The target is a DUF7662 domain-containing protein from Chloroflexota, and the binder is a nanobody whose residues are numbered sequentially along the chain.

Target sequence: MLMAKYRPLAKFLEDSARTEGTVILSFAQIEDVTGTALPASARAYRSWWGNDSYHVQAVAWRAAGWRVFKVDMGRQVVTFIRAS
Starting nanobody: QVQLQESGGGLVQAGGSLRLSCAASGRTDHIEFMAWFRQTPGKEREFVAAIDASGTITLYADSVKGRLTISRGNAKNTVSLQMNVLKPDDTAVYYCAAITLYRGIQRSYWGQGTQVTVSS

Predicted starting complex, target first:
């Protein structure tokens, strides 16, 4: 499990949960939060953003109580919803 | 500004069904998605279900998956929540929400809520 790479995103979402039920971030904002570039697969495949436990990035936002609702590949925008 | 009007709440026995509706009016052209949340007294408002503007992308809370279905209604900017096999734990005030994104600014709009009461 690549805990460290996406832990800053999980922390950002945990902090947002105090005041927000939904968070919309651009790919660039996610890269700013993580301090590293998104992999090519995140930019190429909508399925990279899926919520199943098979994806290490999904483990991070799910552990924070959030789920990806949708990704808009053209606008490069991801919508997270606090689901637990 | 977006205005939301919920309808369809009421009293139903456990195992029964209800259908909630929500209509959005006003500046609806920037709505990214619509959603249902619910709240019981003394608890935080919790997510139930969401559907995007096209009607093709949905998300459900684990607690309601397989029993509740969100869909786009026949009228533009209308969503419905079909609630089946209802349990007393589903008793709550159900709120409709619309989330907009305009020039990078996210805003949330909320209805007044509709009471759902499930008796055992």
């Amino acid at each position: 499990m690549l805990m460290a790479k996406y832990r800053p995103l999980a922390k950002f979402l945990e902090d947002s949960a105090r005041t927000e039920g939904t968070v919309i971030l651009s790919f660039a904002q996610i890269e700013d939060v993580t301090g590293t570039a998104l992999p090519a697969s995140a930019r190429a495949y909508r399925s990279w953003w899926g919520n199943d436990s098979y994806h290490v990035q999904a483990v991070a936002w799910r552990a924070a109580g959030w789920r990806v609702f949708k990704v808009d590949m053209g606008r490069q925008v991801v919508t997270f919803i606090r689901a637990s | 500004q977006v205005q939301l009007q919920e309808s369809g709440g009421g009293l139903v026995q456990a195992g029964g069904s209800l259908r909630l509706s929500c209509a959005a009016s006003g500046r609806t052209d920037h709505i990214e998605f619509m959603a249902w949340f619910r709240q019981t007294p003394g608890k935080e408002r919790e997510f139930v279900a969401a559907i995007d503007a096209s009607g093709t992308i949905t998300l459900y809370a684990d607690s309601v998956k397989g029993r509740l279905t969100i869909s786009r209604g026949n009228a533009k900017n209308t969503v419905s929540l079909q609630m089946n096999v209802l349990k007393p734990d589903d008793t709550a005030v159900y709120y409709c929400a619309a989330i907009t994104l305009y020039r990078g600014i996210q805003r949330s709009y909320w209805g007044q809520g509709t009471q759902v009461t499930v008796s055992s």

Every structure and every binding effect described here is computed from structure-based predictions; none has been measured.

The first variant carries the swap F33L in CDR1. In the starting nanobody, Phe33 lies against the target's Thr22, Phe69, Thr79 and Ile81. The swap is predicted to be advantageous, and Leu33 joins the working design. The smaller leucine keeps only Phe69 as a steady neighbour, while the binder's Glu32 now also rests on the target's Ile24 and Gln106 loses a side-chain hydrogen bond to Thr22. Fewer contacts accompany a better rank, so bulk at position 33 is probably not what this spot rewards.

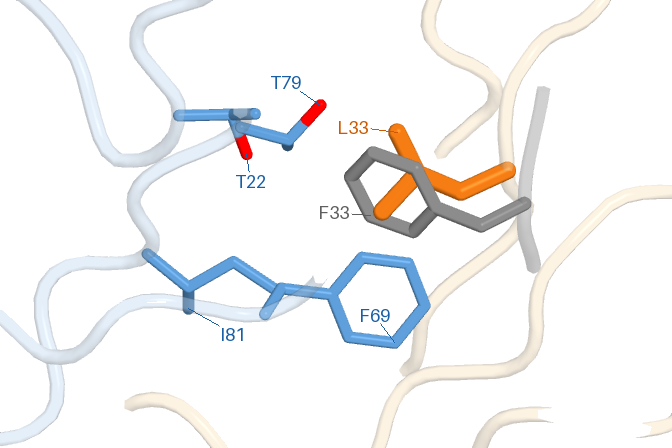
Close-up of F33L, with the old side chain in gray, the new one in orange and the target's Thr22, Phe69, Thr79 and Ile81 in blue. Here and below, any dashes link polar atoms that lie close in one sampled model; only those that persist from model to model count as bonds in the text.

The next variant combines I51P in CDR2 with I99V in CDR3. Ile51 makes only marginal contact with the target's Phe69, whereas Ile99 sits against Thr22. Together the swaps are predicted to be strongly damaging, and neither is kept. The model does not place this complex reliably, so the new contacts cannot be read. Proline restricts the backbone and may disturb CDR2, but the pair does not show which swap is responsible.

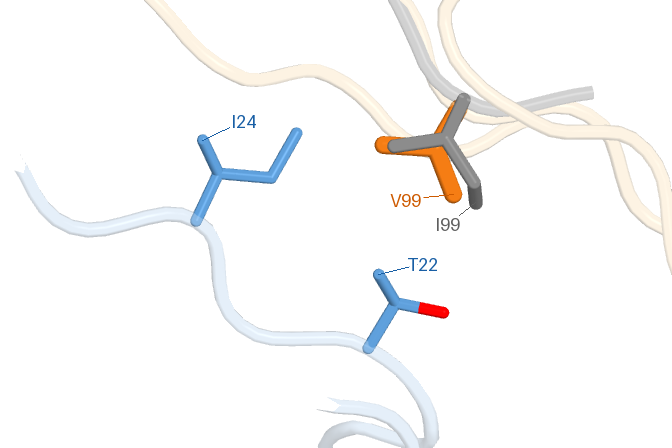
Close-up of I99V, with the target's Thr22 and Ile24.

D52Y is tried alone. Asp52, in CDR2, touches the target's Phe69 and forms a salt bridge with Lys70. The predicted effect is strongly negative, and Asp52 stays. No dependable placement emerges for Tyr52. The likeliest reason is lost charge: tyrosine is bulky and neutral, and cannot replace the acid's pairing with a lysine.

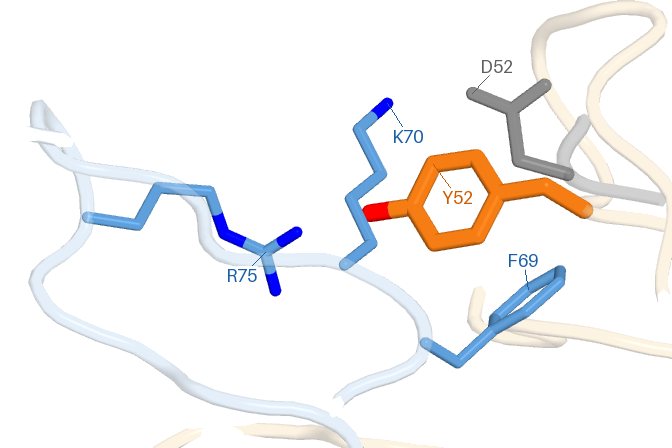
Close-up of D52Y, with the target's Phe69, Lys70 and Arg75.

S108N changes the far end of CDR3, where Ser108 has only slight contact with the target's Glu20. The swap is predicted to be tolerated, ranking about level with the working design, which keeps its serine. Asn108 gains a hydrogen bond to Glu20, and the binder's Ile99 now reaches Ile24. The extra polar contact brings no clear predicted benefit, perhaps because this edge is exposed to water that can satisfy the same groups.

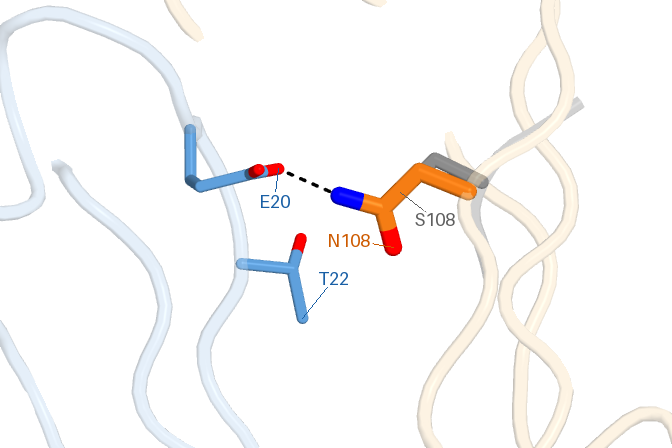
Close-up of S108N, with the target's Glu20 and Thr22.

Two CDR2 swaps, I57G and L59N, come together in the following variant. Ile57 covers the target's Phe69 and Lys70; Leu59 covers Arg67, Phe69 and Ile81. The pair ranks far worse and is dropped. Gly57 has little left to offer Phe69, and Asn59 keeps Phe69 and adds a hydrogen bond to Arg67 but no longer reaches Ile81. New hydrogen bonds also form from the backbone of Tyr60 to Arg67 and from Ser108 to Glu20. These polar gains apparently do not repay the lost hydrophobic cover, though the two swaps cannot be separated.

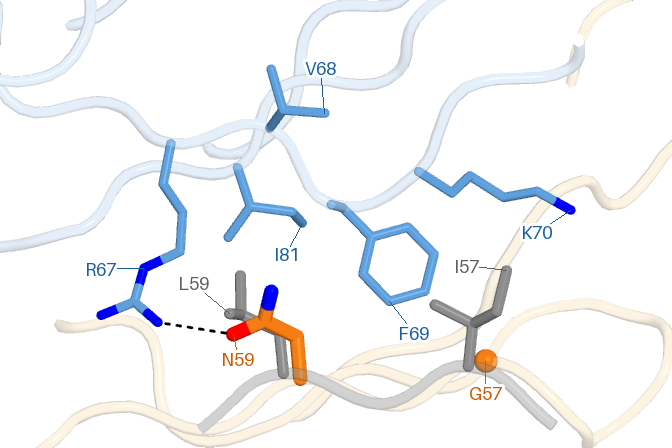
Close-up of I57G and L59N, with the target's Arg67, Val68, Phe69, Lys70 and Ile81.

L33D and D52N are then made together. Leu33 rests on the target's Phe69, and Asp52 touches Phe69 while pairing with Lys70. The predicted effect is strongly negative, and both original residues remain. The nanobody moves to a different pose, in which Asp33 meets the target's Met1, Leu2 and Met3, with hydrogen bonds to the backbone of the last two, and Asn52 only grazes Met1. A charged group facing Phe69 and a lost charge near Lys70 would both weaken the original site, but their shares are unknown.

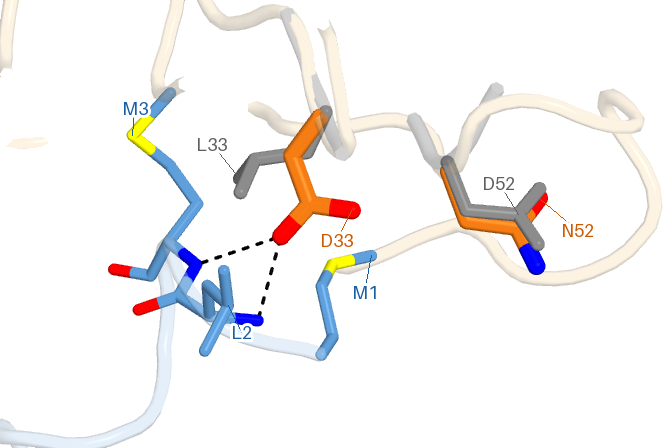
Close-up of L33D and D52N, with the old binder laid onto the new pose and the target's Met1, Leu2 and Met3.

I57T in CDR2 is paired with G104L in CDR3. Ile57 lies on the target's Phe69 and Lys70, while Gly104 has no lasting contact. This variant ranks better in the predictions, and both swaps enter the working design. Thr57 covers the same two residues, and Leu104 comes lightly against Ser26 and Val77. Ile99 also reaches Ile24, and Gln106 reaches Val23. One plausible contribution is the hydrophobic side chain that leucine supplies where glycine had none, but the gain belongs to the pair.

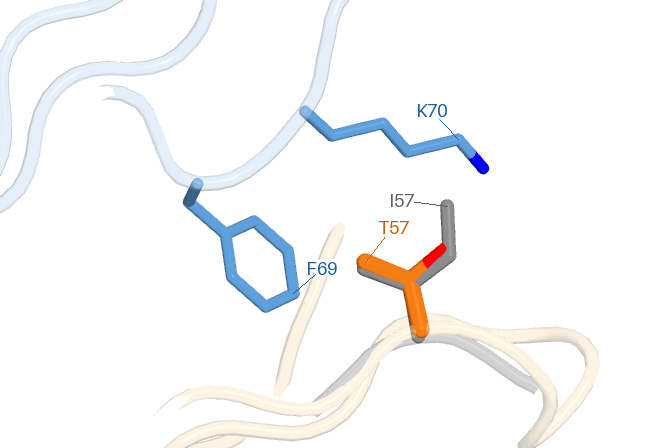
Close-up of I57T, with the target's Phe69 and Lys70.

D52E and I99M follow. Asp52 contacts the target's Phe69 and Lys70 and holds its salt bridge to the lysine; Ile99 touches Thr22 and Ile24. The combination is predicted to be strongly damaging and is not carried forward. Glu52 retains the salt bridge and both neighbours, and Met99 even adds Val23, although the binder's Leu59 loses Ile81. These contacts do not account for so large a drop.

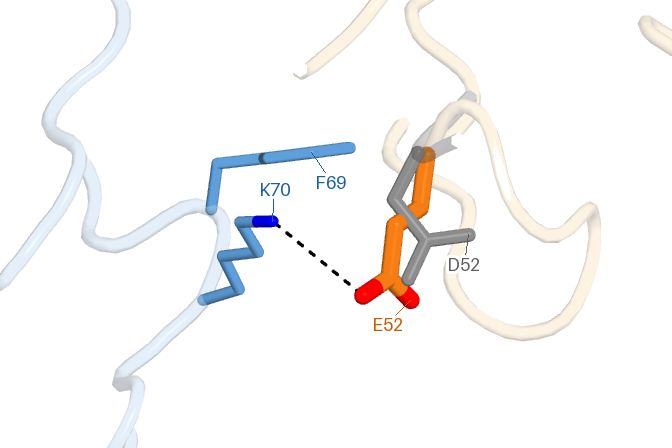
Close-up of D52E, with the target's Phe69 and Lys70.

L101V is a single, conservative swap in CDR3, where Leu101 packs against the target's Ile24. It nevertheless ranks far worse, and Leu101 is retained. Val101 still touches Ile24, but Glu32 and Ile99 both lose their contact with that residue. Valine is shorter than leucine, and probably fills the space around Ile24 less completely.

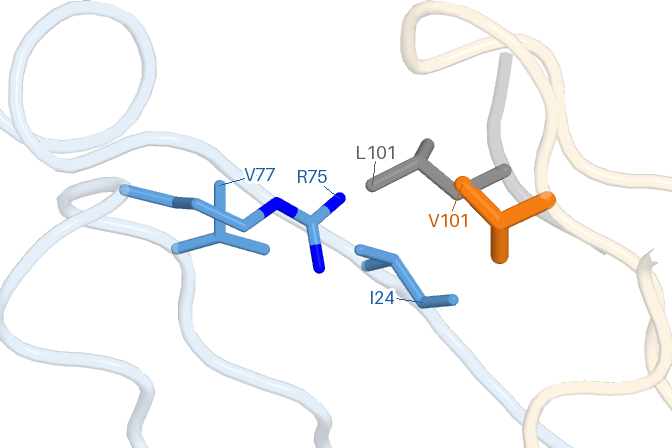
Close-up of L101V, with the target's Ile24, Arg75 and Val77.

D52Q is combined with L59I. Asp52 supplies the salt bridge to the target's Lys70 and touches Phe69, while Leu59 spans Arg67, Phe69 and Ile81. The predicted effect is strongly negative, so the working design is unchanged. Neither new residue has a trustworthy placement. Glutamine is neutral and cannot form the salt bridge, which may be part of the cause; the contribution of L59I stays open.

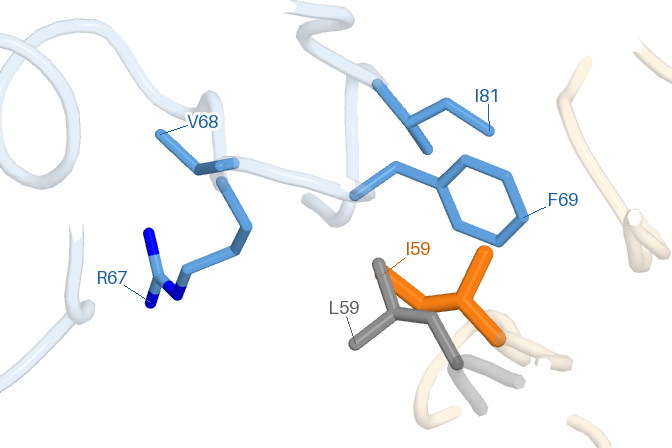
Close-up of L59I, with the target's Arg67, Val68, Phe69 and Ile81.

T58W and L59W put two neighbouring tryptophans into CDR2. Thr58 barely meets the target's Phe69, and Leu59 makes its usual contacts with Arg67, Phe69 and Ile81. The pair is predicted to be strongly damaging and is set aside. Trp58 adds almost nothing, while Trp59 keeps all three partners and gains Ala83. In exchange, the binder's Asp62 loses its salt bridge to Arg67. Tryptophan's size may crowd out that pairing.

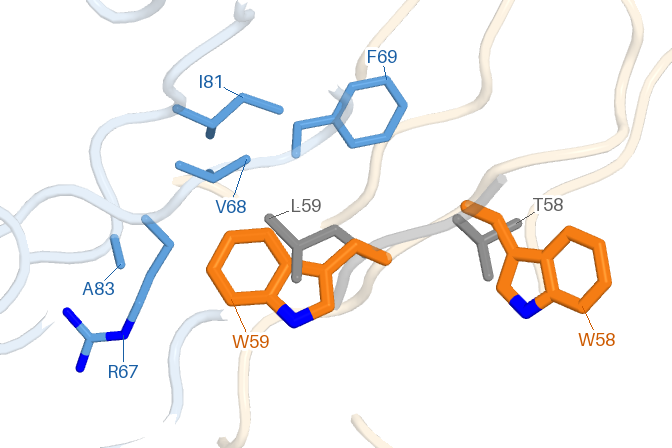
Close-up of T58W and L59W, with the target's Arg67, Val68, Phe69, Ile81 and Ala83.

L59I returns, this time with Q106L in CDR3. Leu59 covers Arg67, Phe69 and Ile81 of the target; the side chain of Gln106 hydrogen-bonds to the backbone of Thr22 and Ile24 and touches Val23 and Ile24. The variant ranks far worse, and neither swap is adopted. The new side chains cannot be placed with confidence. Leucine cannot make glutamine's hydrogen bonds, a likely cost, but L59I may also contribute.

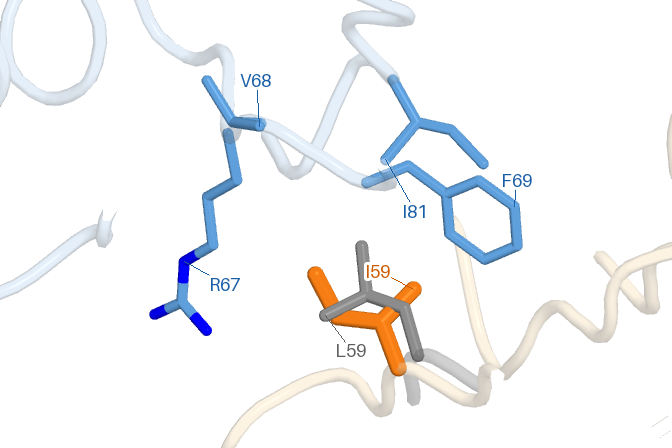
Close-up of L59I, with the target's Arg67, Val68, Phe69 and Ile81.

T57V and L59W are tested together. Thr57 touches the target's Phe69 and Lys70, and Leu59 touches Arg67, Phe69 and Ile81. The predicted effect is strongly negative, and the working design stands. Val57 loses Lys70, Trp59 loses Ile81, and the salt bridge between the binder's Asp62 and Arg67 disappears again. As with the earlier tryptophan at position 59, excess size is a reasonable suspect, though T57V is not isolated.

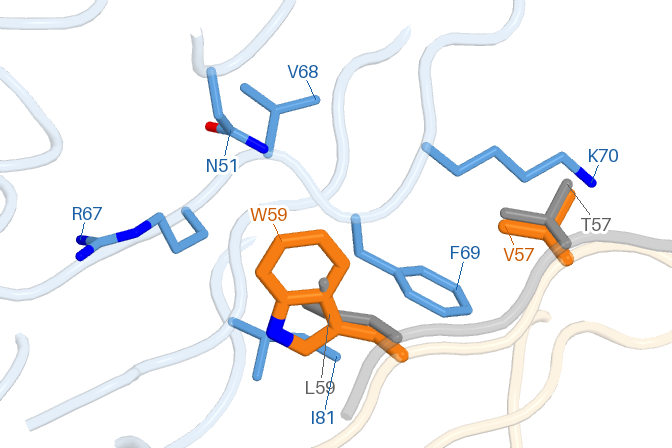
Close-up of T57V and L59W, with the target's Asn51, Arg67, Val68, Phe69, Lys70 and Ile81.

T57I restores the starting isoleucine and is joined by S108N. Thr57 lies over the target's Phe69 and Lys70, and Ser108 makes slight contact with Glu20. The pair is predicted to be tolerated, with no clear change in rank, and the working design keeps Thr57 and Ser108. Ile57 covers the same two residues, and Asn108 again hydrogen-bonds to Glu20. Both residues at position 57 can cover Phe69, which may be why the choice matters little here.

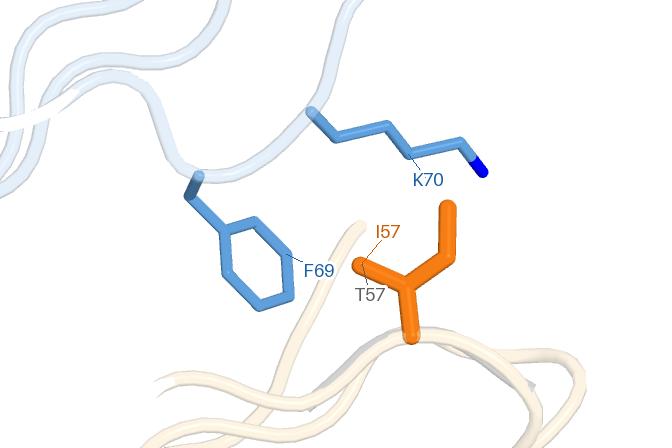
Close-up of T57I, with the target's Phe69 and Lys70.

D52Q appears again, now with I99M. Asp52 contacts the target's Phe69 and Lys70 and forms the salt bridge; Ile99 touches Thr22 and Ile24. The variant ranks far worse and is rejected. Gln52 and Met99 keep the same neighbours, but the salt bridge is gone and Glu32 no longer rests on Ile24. Loss of the negative charge beside Lys70 is a likely contributor, with the effect of Met99 unresolved.

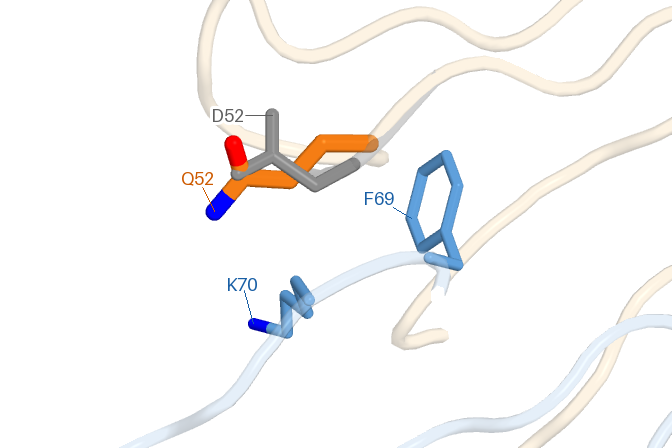
Close-up of D52Q, with the target's Phe69 and Lys70.

L33Y places an aromatic residue back at position 33, where Leu33 contacts the target's Phe69. The swap is predicted to be strongly damaging, and Leu33 stays. Tyr33 touches Thr22, Phe69, Thr79 and Ile81 and hydrogen-bonds to Thr22, yet Glu32 and Ile99 lose Ile24, and Phe37 loses Gly21. The larger side chain may disturb its surroundings, but the contacts alone do not explain the size of the drop.

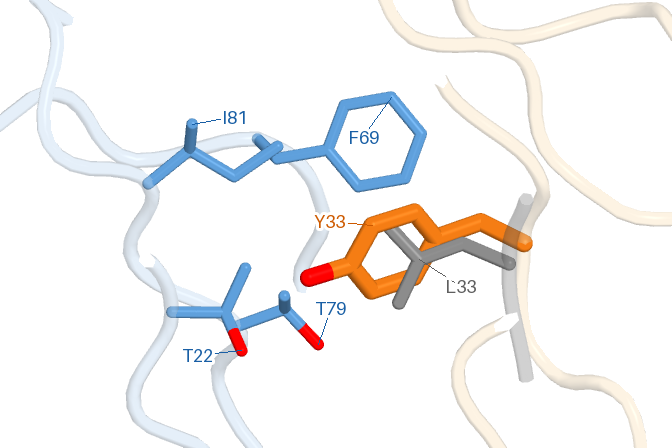
Close-up of L33Y, with the target's Thr22, Phe69, Thr79 and Ile81.

L101Q and L104I both alter CDR3. Leu101 packs on the target's Ile24, and Leu104 lightly touches Ser26 and Val77. Together they rank far worse, and both leucines remain. Gln101 still meets Ile24, but Ile104 has no steady partner, and contacts from Glu32, Phe37 and Leu59 are lost nearby. A polar side chain is a poor match for Ile24, which probably accounts for some of the damage.

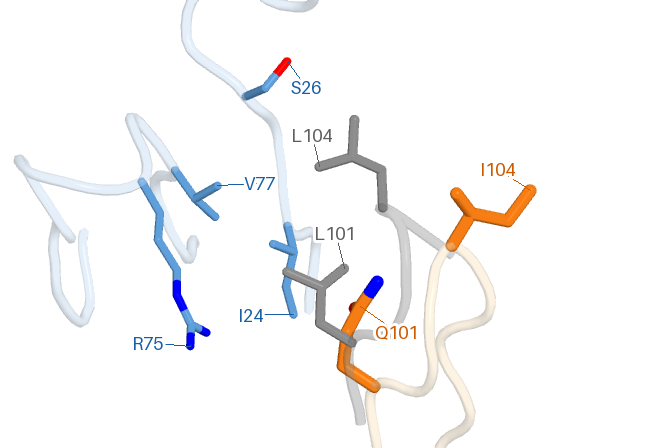
Close-up of L101Q and L104I, with the target's Ile24, Ser26, Arg75 and Val77.

L59M in CDR2 is made with I99E in CDR3. Leu59 covers the target's Arg67, Phe69 and Ile81, while Ile99 touches Thr22 and Ile24. The pair is predicted to be advantageous, and both swaps are carried forward. Met59 keeps all three partners. Glu99 gives up Ile24 but hydrogen-bonds to Thr22, and the binder's Lys65 no longer sits close to the like-charged Arg67. The polar partner at Thr22 may help, but the two swaps are not tested apart.

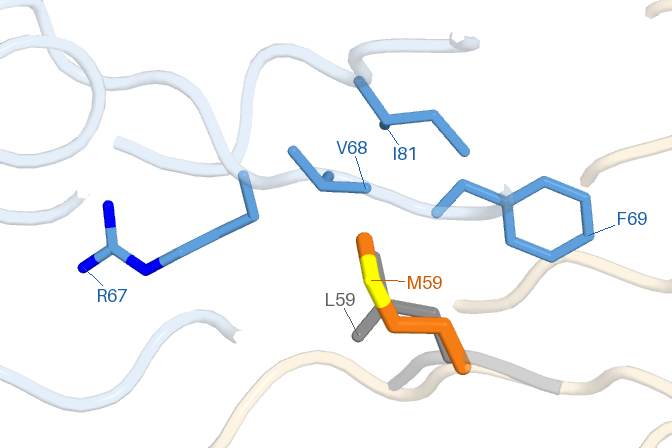
Close-up of L59M, with the target's Arg67, Val68, Phe69 and Ile81.

This last variant is the best design overall, and is predicted to rank far better than the starting nanobody. It carries F33L, I57T, L59M, I99E and G104L.

Final nanobody: QVQLQESGGGLVQAGGSLRLSCAASGRTDHIELMAWFRQTPGKEREFVAAIDASGTTTMYADSVKGRLTISRGNAKNTVSLQMNVLKPDDTAVYYCAAETLYRLIQRSYWGQGTQVTVSS

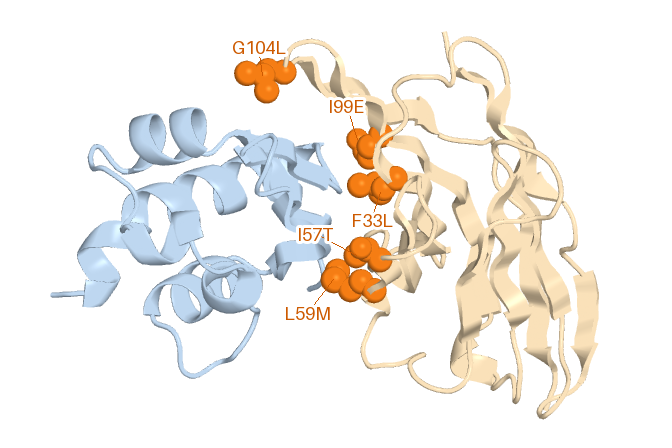
The whole final complex, with the target in pale blue, the binder in pale orange and the side chains that differ from the start as orange spheres.

The predictions favor a binder that covers the target's hydrophobic strand surface, chiefly Ile24, Phe69 and Ile81, and answers the basic residues around it with acids. Position 52 calls for aspartate beside Lys70: tyrosine alone is strongly damaging, and asparagine, glutamine and glutamate all fail in combinations. Glu32 and Glu44 pair with Arg75 and Arg82, though neither is varied. Position 33 favors leucine over phenylalanine and clearly over tyrosine. Position 101 needs leucine, since even valine ranks far worse. At position 59, leucine and methionine both serve, while asparagine, isoleucine and tryptophan appear only in damaging pairs. Gln106 is best kept for its hydrogen bonds to the target's backbone, although its replacement is never tested alone. Position 57 accepts threonine or isoleucine, and position 108 accepts serine or asparagine. Leu104 and Glu99 each arrive in a favorable pair, so their individual value is less certain. What to avoid is replacing the acid at position 52, trimming Leu101, or adding bulk at position 33 merely to gain contacts.